How does a small protein grip a face of β-strands where aromatic rings lie among acidic and basic side chains? Covering a ring sheds water favorably, but covering a charge is costly unless it finds a partner. This is the problem that an HK97 gp10 family phage protein from Pseudomonadota poses to our 63-residue minibinder.

Target sequence: MTNAIEQAVEAKRAFGKTVCQRISENIAKLGFSVQTGITLPDFEAAEFSLVTDPYSQSQDLVGYWYNTGKQRIGQIKFHGDGSFYAEYDVVQPHPSKKQFFVEAINAWGQQDNIKTEAKLLDIPQ

Starting binder: MRRNRNLSEAEVRAVADELLRAGLASSAYLPRALHRYMDEHGITGAEAFEDAHERIRAVLERR

All structures and outcomes here are computed, not measured. Each mutant is made from the parent, the best binder so far, and its substitutions carry forward only if it improves on that parent.

Problem: Claim: p.Met1Tyr/p.His53Tyr binds better than the parent. Binder Met1 grazes target Tyr55 and Ser56, while His53, in the binder's third helix, rests on target Trp108. Agree or disagree?

Solution: Disagree; predicted binding is about equal. Tyr1 settles against target Tyr55, and Tyr53 keeps target Trp108 while hydrogen-bonding to Glu117. These added contacts bring no net gain.

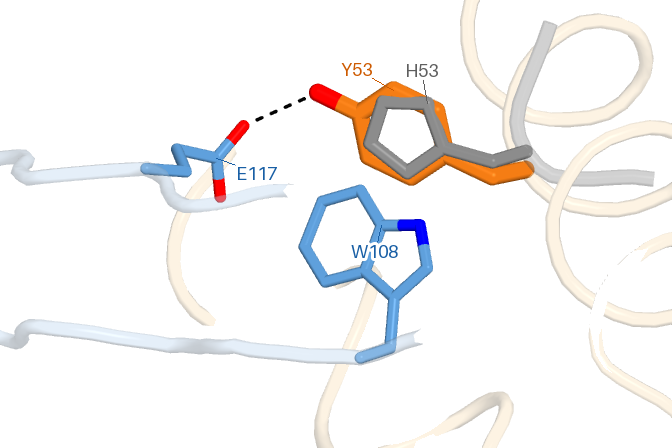
Binder p.His53Tyr beside target Trp108 and Glu117, with the old side chain gray, the new one orange and target residues blue. These views use one predicted model apiece and draw its polar contacts as dashes; the text counts only contacts that most of the models share.

Problem: If the parent acquires p.Asp39Thr/p.Phe49Lys/p.Glu50Arg, which way does binding move? In helix 2, Asp39 pairs with target Lys77. In helix 3, Phe49 covers target Tyr85 and Trp108, and Glu50 hydrogen-bonds to target Trp108 and touches Lys115.

Solution: Far downward, most likely, with no reliable bound arrangement predicted. Plausibly, lysine suits the aromatic patch poorly and arginine repels target Lys115, though losing the salt bridge may also matter.

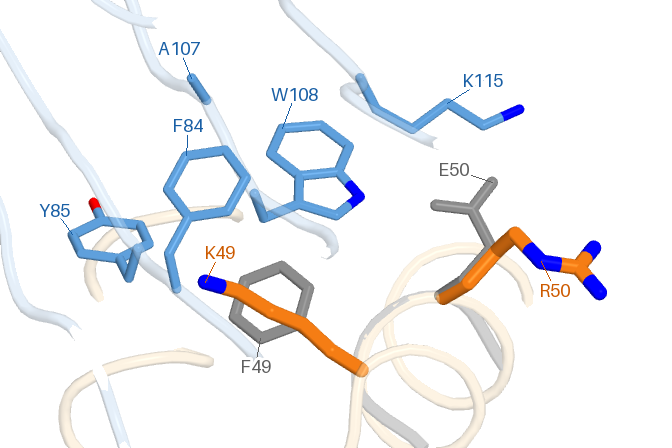
Binder p.Phe49Lys/p.Glu50Arg, laid onto the parent's pose, near target Tyr85, Trp108 and Lys115.

Problem: Give a verdict on p.Ser27Trp/p.His35Trp/p.His53Leu: tighter, looser or the same? Loop residue Ser27 brushes target Glu117 and Lys119, His35 in helix 2 meets target Lys77 and Tyr85, and His53 meets target Trp108.

Solution: Much looser, by prediction. Trp35 and Leu53 keep the old partners, and Trp27 finds no lasting one. Elsewhere, binder Pro31 loses target Trp108 and binder Gly45 loses target Asp81, suggesting that added bulk shifts the binder.

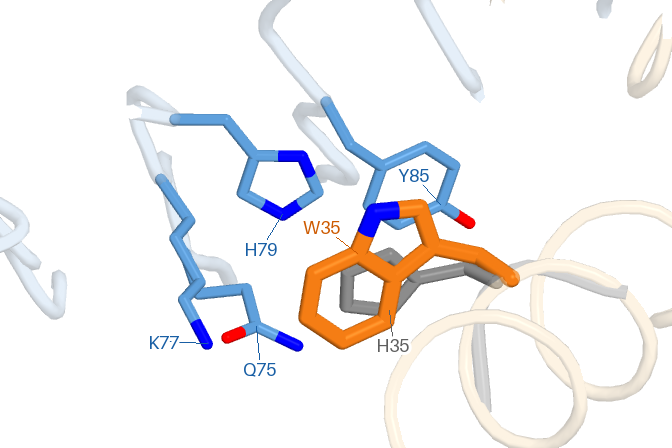
Binder p.His35Trp near target Lys77, His79 and Tyr85.

Problem: Does binding survive p.Met1Thr/p.His35Met/p.Gly45His intact? Met1 skims target Tyr55, His35 contacts target Lys77 and Tyr85, and the loop backbone at Gly45 hydrogen-bonds to target Asp81.

Solution: No, predicted binding weakens greatly, and the binder's placement becomes uncertain. The loop may need glycine's small size and backbone freedom, but that substitution is not tested alone.

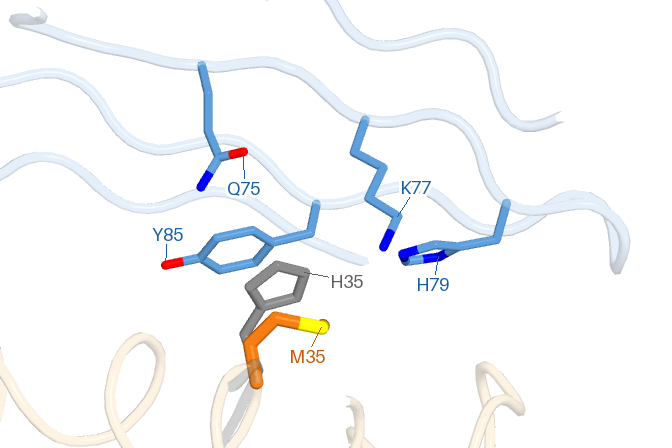
Binder p.His35Met near target Lys77, His79 and Tyr85.

Problem: Claim: p.Asn4Met/p.Glu40Leu/p.Glu50Lys beats the parent. Loop residue Asn4 grazes target Asp81, the Glu40 backbone in helix 2 hydrogen-bonds to target Tyr55, and Glu50 engages target Trp108 and Lys115. Agree or disagree?

Solution: Disagree; it is predicted to bind far worse, without a dependable complex. Lys50 cannot accept a side-chain hydrogen bond and brings positive charge toward target Lys115, either of which could contribute.

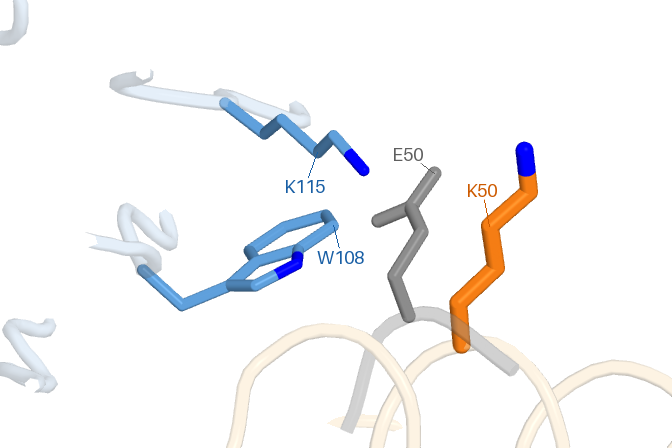
Binder p.Glu50Lys beside target Trp108 and Lys115.

Problem: Suppose the parent acquires p.Met1Arg/p.Ser26Asn, both in loops. Met1 lightly touches target Tyr55 and Ser56, and Ser26 skims target Leu120. Which way does binding move?

Solution: Upward, the prediction says, and this becomes the parent. Arg1 makes a backbone-to-backbone hydrogen bond with target Tyr55, Asn26 has no persistent partner, and binder His35 loses target Lys77. The new bond may help, though it does not involve arginine's charge.

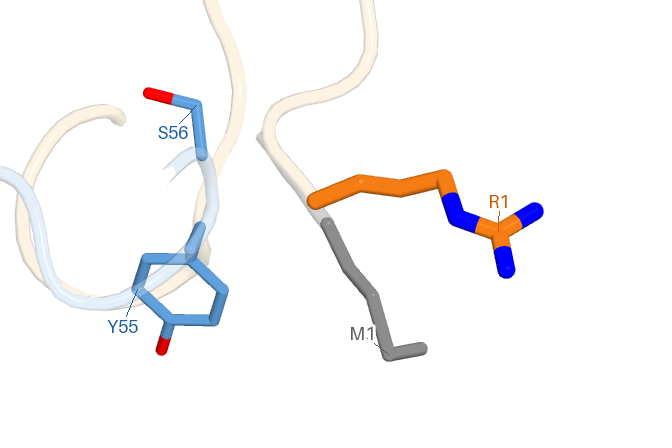
Binder p.Met1Arg beside target Tyr55 and Ser56.

Problem: Tighter, looser or the same with p.Pro31Arg/p.Gly42Phe/p.Phe49Ile? Pro31 in helix 2 lies against target Asn106 and Trp108, loop residue Gly42 grazes target Tyr55, and Phe49 spans target Tyr85 and Trp108.

Solution: Far looser, as modelled. Arg31 gains a salt bridge to target Glu117 and Phe42 reaches target Asp53 and Pro54, but Ile49 holds neither ring, and binder Glu40 and Gly45 lose their backbone hydrogen bonds. The new contacts apparently cannot repay those losses.

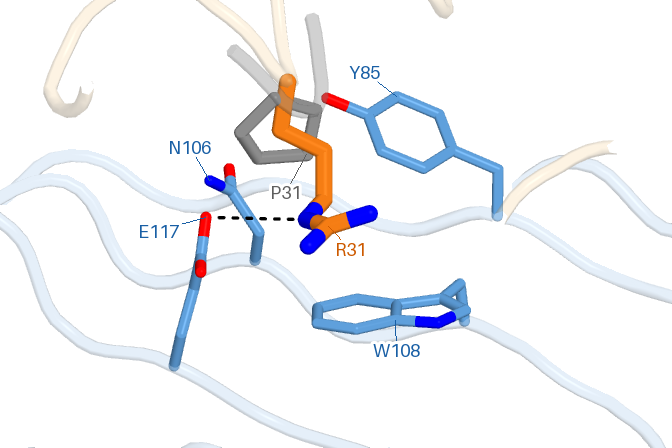
Binder p.Pro31Arg near target Asn106, Trp108 and Glu117.

Problem: Does binding survive p.Arg32Lys/p.Phe49Val intact? Arg32 in helix 2 forms salt bridges with target Glu87 and Asp89 and a hydrogen bond with Asn106; binder Phe49 covers the aromatic pair.

Solution: No, it is expected to weaken sharply, and no trustworthy fit emerges. Lysine keeps the charge but lacks arginine's broad hydrogen-bonding head, while valine stays hydrophobic but lacks phenylalanine's reach. Either could be responsible.

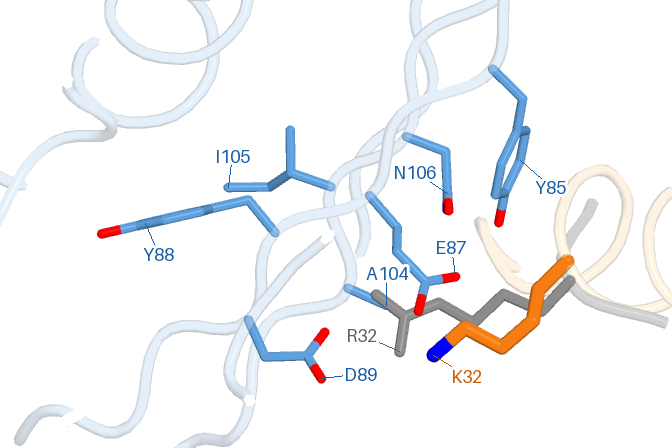
Binder p.Arg32Lys near target Glu87, Asp89 and Asn106.

Problem: Claim: p.Glu40Ile/p.His41Val/p.His53Phe is the better binder. In helix 2, the Glu40 backbone bonds to target Tyr55, which binder His41 brushes. His53 touches target Trp108 and, in this parent, hydrogen-bonds to Glu117. Agree or disagree?

Solution: Disagree; computed binding is worse. Ile40 and Val41 make no lasting contact, while Phe53 touches both target partners without the hydrogen bond. Lost polar bonds may outweigh the contacts that binder Thr44 and Gly45 gain with target His79 and Ser83.

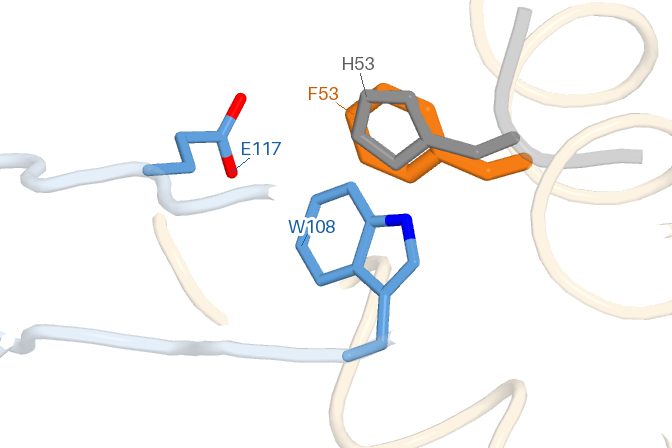
Binder p.His53Phe beside target Trp108 and Glu117.

Problem: Imagine the parent with p.Asn4Tyr/p.Ala28Glu/p.His53Tyr. Asn4 grazes target Asp81, and His53 meets target Trp108 and Glu117. Loop residue Ala28 nestles against target Lys119 and Leu121, its backbone bonding to Asn106 and Leu120. Where does binding go?

Solution: Steeply downward, by prediction, leaving the docking unresolved. Since Tyr53 appears tolerated in an earlier mutant, suspicion falls on the larger, charged Glu28 in alanine's close quarters, although Tyr4 is not cleared.

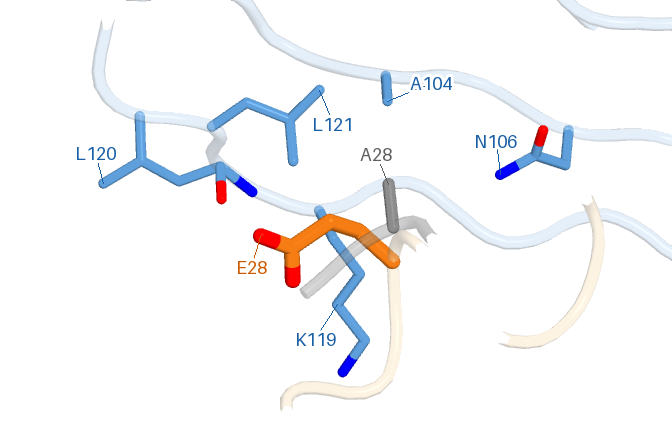
Binder p.Ala28Glu near target Asn106, Lys119, Leu120 and Leu121.

Problem: What is the verdict on p.Tyr29Ser/p.His53Arg: tighter, looser or the same? Tyr29 in helix 2 leans on target Leu121, and His53 links target Trp108 and Glu117.

Solution: Looser, as computed. Arg53 keeps target Trp108 and forms a salt bridge with Glu117, but Ser29 scarcely reaches target Leu121, and binder Glu50 loses target Lys115. Reduced packing may cost more than the charge pair returns.

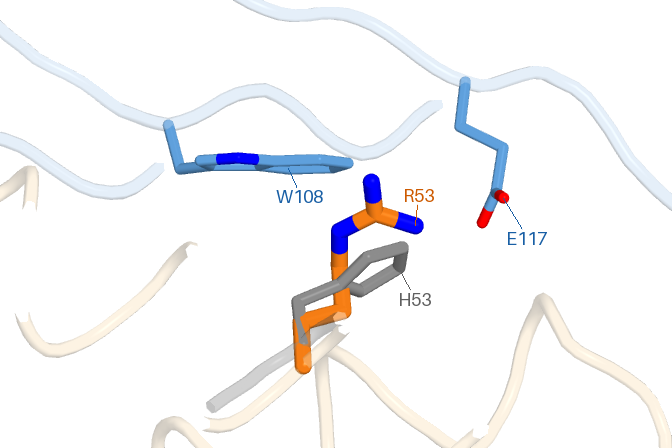
Binder p.His53Arg beside target Trp108 and Glu117.

Problem: Does binding come through p.Asp39Asn/p.Phe49His/p.Glu50Lys intact? Asp39 pairs with target Lys77, Phe49 covers target Tyr85 and Trp108, and Glu50 engages target Trp108 and Lys115.

Solution: No, modelled binding falls greatly, with no settled orientation. Histidine offers a ring, but a smaller, more polar one, and removing two acids near target lysines probably adds to the cost.

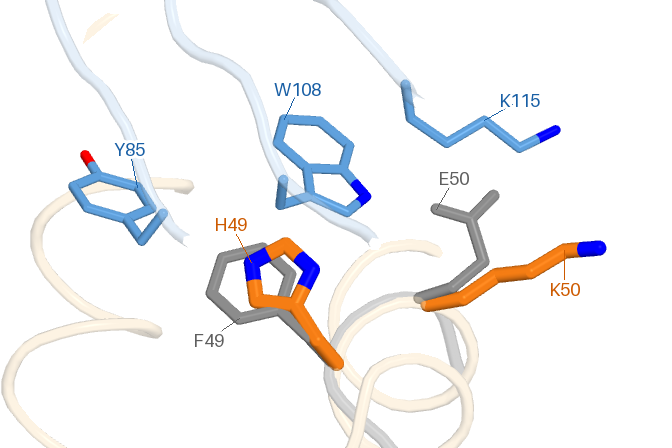
Binder p.Phe49His/p.Glu50Lys, laid onto the parent's pose, near target Tyr85, Trp108 and Lys115.

Problem: Claim: p.Glu40Met/p.Phe49Val improves on the parent. Glu40 offers its backbone to target Tyr55, and Phe49 rests on target Tyr85 and Trp108. Agree or disagree?

Solution: Disagree; predicted binding is far worse, and the new contacts cannot be trusted. Every mutant replacing Phe49 fares badly, which suggests its large ring matters, though it never changes alone.

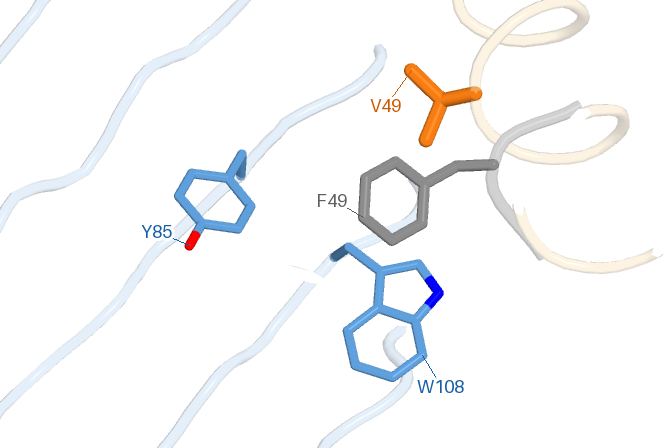
Binder p.Phe49Val beside target Tyr85 and Trp108.

Problem: If the parent takes on p.Leu24Gln/p.Ser27Gly/p.Glu50Gln, which way does binding move? Loop residue Leu24 has no regular target partner, Ser27 skims target Lys119 and Leu120, and Glu50 hydrogen-bonds to target Trp108 and touches Lys115.

Solution: Upward, by prediction, giving a new parent. Gln50 preserves both contacts, so negative charge seems unnecessary there. Gln24 remains unengaged, and Gly27 only brushes target Glu117 and Lys119. The contacts do not explain the gain.

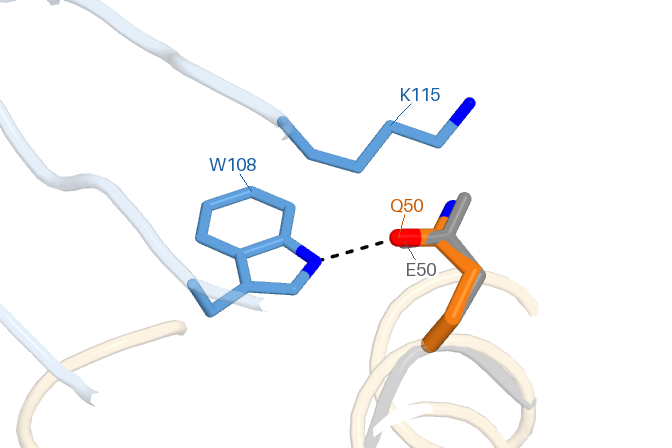
Binder p.Glu50Gln beside target Trp108 and Lys115.

Problem: Judge p.Pro31Asn/p.His41Ile/p.Gln50Phe: tighter, looser or the same? Pro31 sits against target Asn106 and Trp108, His41 grazes target Tyr55, and Gln50 engages target Trp108 and Lys115.

Solution: Much looser is the prediction, with no convincing bound position. Phenylalanine cannot supply glutamine's hydrogen bond and asparagine lacks proline's nonpolar ring, so the hold on target Trp108 may suffer twice.

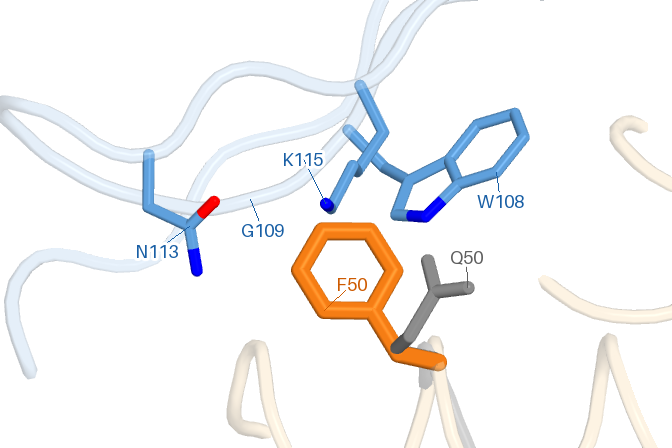
Binder p.Gln50Phe, laid onto the parent's pose, near target Trp108 and Lys115.

Problem: Does binding survive p.Glu40Trp/p.Gly45Thr intact? Both old residues hydrogen-bond through their backbones, Glu40 to target Tyr55 and Gly45 to target Asp81.

Solution: No, computed binding weakens greatly. Trp40 finds no stable partner, and Thr45 only skims target Asp81 and Ser83. Target Ser83 switches its hydrogen bond from binder Thr44 to Ala46, hinting that the loop rearranges to accommodate a side chain.

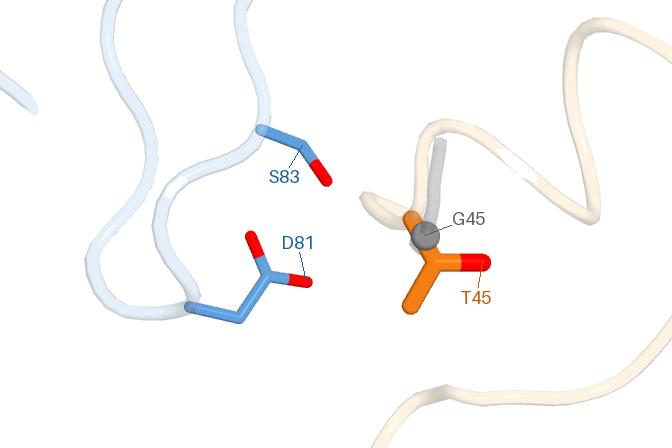
Binder p.Gly45Thr beside target Asp81 and Ser83.

Problem: Claim: p.Arg2Met/p.Gly27Asn/p.Gln50Ile outdoes the parent. Loop residue Arg2 grazes target Tyr55, Gly27 brushes target Glu117 and Lys119, and Gln50 engages target Trp108 and Lys115. Agree or disagree?

Solution: Disagree; expected binding is far worse, and the complex is poorly defined. Position 50 again loses its hydrogen-bond acceptor, a plausible but unisolated cause.

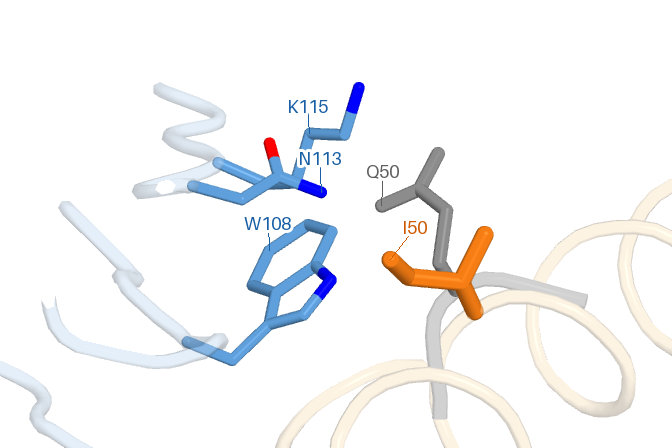
Binder p.Gln50Ile near target Trp108, Asn113 and Lys115.

Problem: Suppose the parent acquires p.Asp17Glu/p.Tyr29Gln/p.Ala48Pro. Tyr29 leans on target Leu121, while Asp17 in helix 1 and Ala48 in helix 3 lack regular target contacts. Where does binding go?

Solution: Upward, as modelled, and this becomes the parent. Gln29 retains the packing against target Leu121 that the shorter serine largely loses, and Glu17 and Pro48 stay unengaged. Binder Arg2 settles onto target Tyr55, while binder Thr44 loses its bond to target Ser83. Proline might steady the start of helix 3, but the cause is unclear.

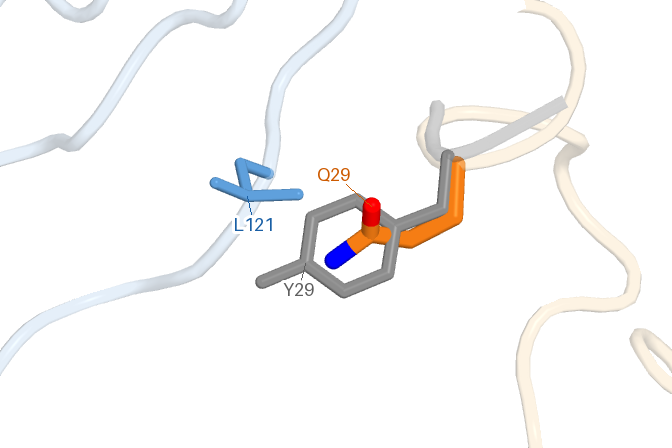
Binder p.Tyr29Gln beside target Leu121.

Problem: Give a verdict on p.Asn4Lys/p.Arg13Ala: tighter, looser or the same? Asn4 lightly touches target Asp81, and Arg13 in helix 1 has no consistent target partner.

Solution: Far looser, by prediction, with no dependable placement. The interface contacts do not account for this; an effect on the binder's own fold is possible.

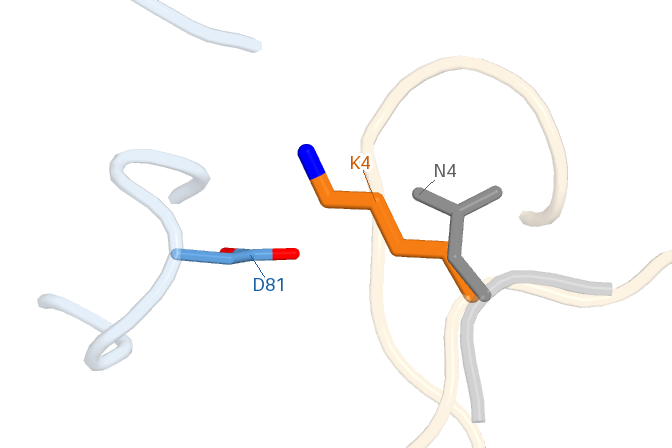
Binder p.Asn4Lys, laid onto the parent's pose, beside target Asp81.

The best design overall carries p.Met1Arg/p.Asp17Glu/p.Leu24Gln/p.Ser26Asn/p.Ser27Gly/p.Tyr29Gln/p.Ala48Pro/p.Glu50Gln. It is predicted to bind far better than the starting binder, through a confidently modelled interface.

Final binder: RRRNRNLSEAEVRAVAEELLRAGQANGAQLPRALHRYMDEHGITGAEPFQDAHERIRAVLERR

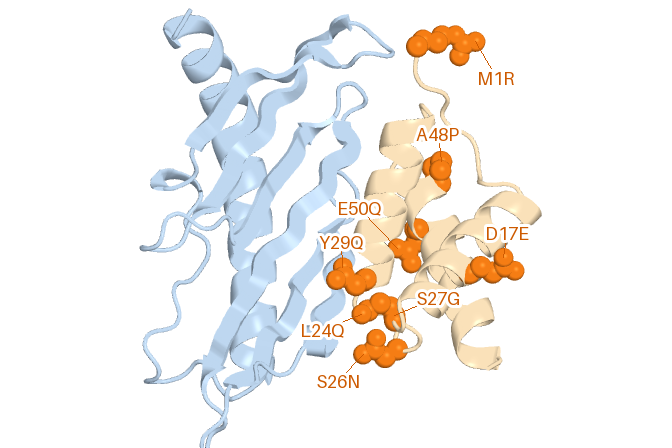
The final complex, with the target pale blue, the binder pale orange and side chains that differ from the start as orange spheres.

What, then, does this target want? The predictions favor nonpolar cover for its rings, with binder Phe49 across target Tyr85 and Trp108 and binder Pro31 against that tryptophan. Beside these they favor a hydrogen-bond acceptor such as glutamine at binder position 50, and a hydrogen-bonding ring, histidine or perhaps tyrosine, at 53. The favored design also matches charges, setting binder Arg32 against target Glu87 and Asp89, binder Asp39 against target Lys77, and binder Arg2 against target Asp53.

Where the binder approaches closely, the predictions favor small residues, Ala28 and Gly45, along with backbone bonds from positions 1 and 40 to target Tyr55 and enough length at 29 to reach target Leu121. Because the substitutions come in groups, each preference is an inference. With that caution, the predictions disfavor bulk at binder positions 28 and 45, smaller or polar replacements for Phe49, and positive or hydrophobic side chains at 50.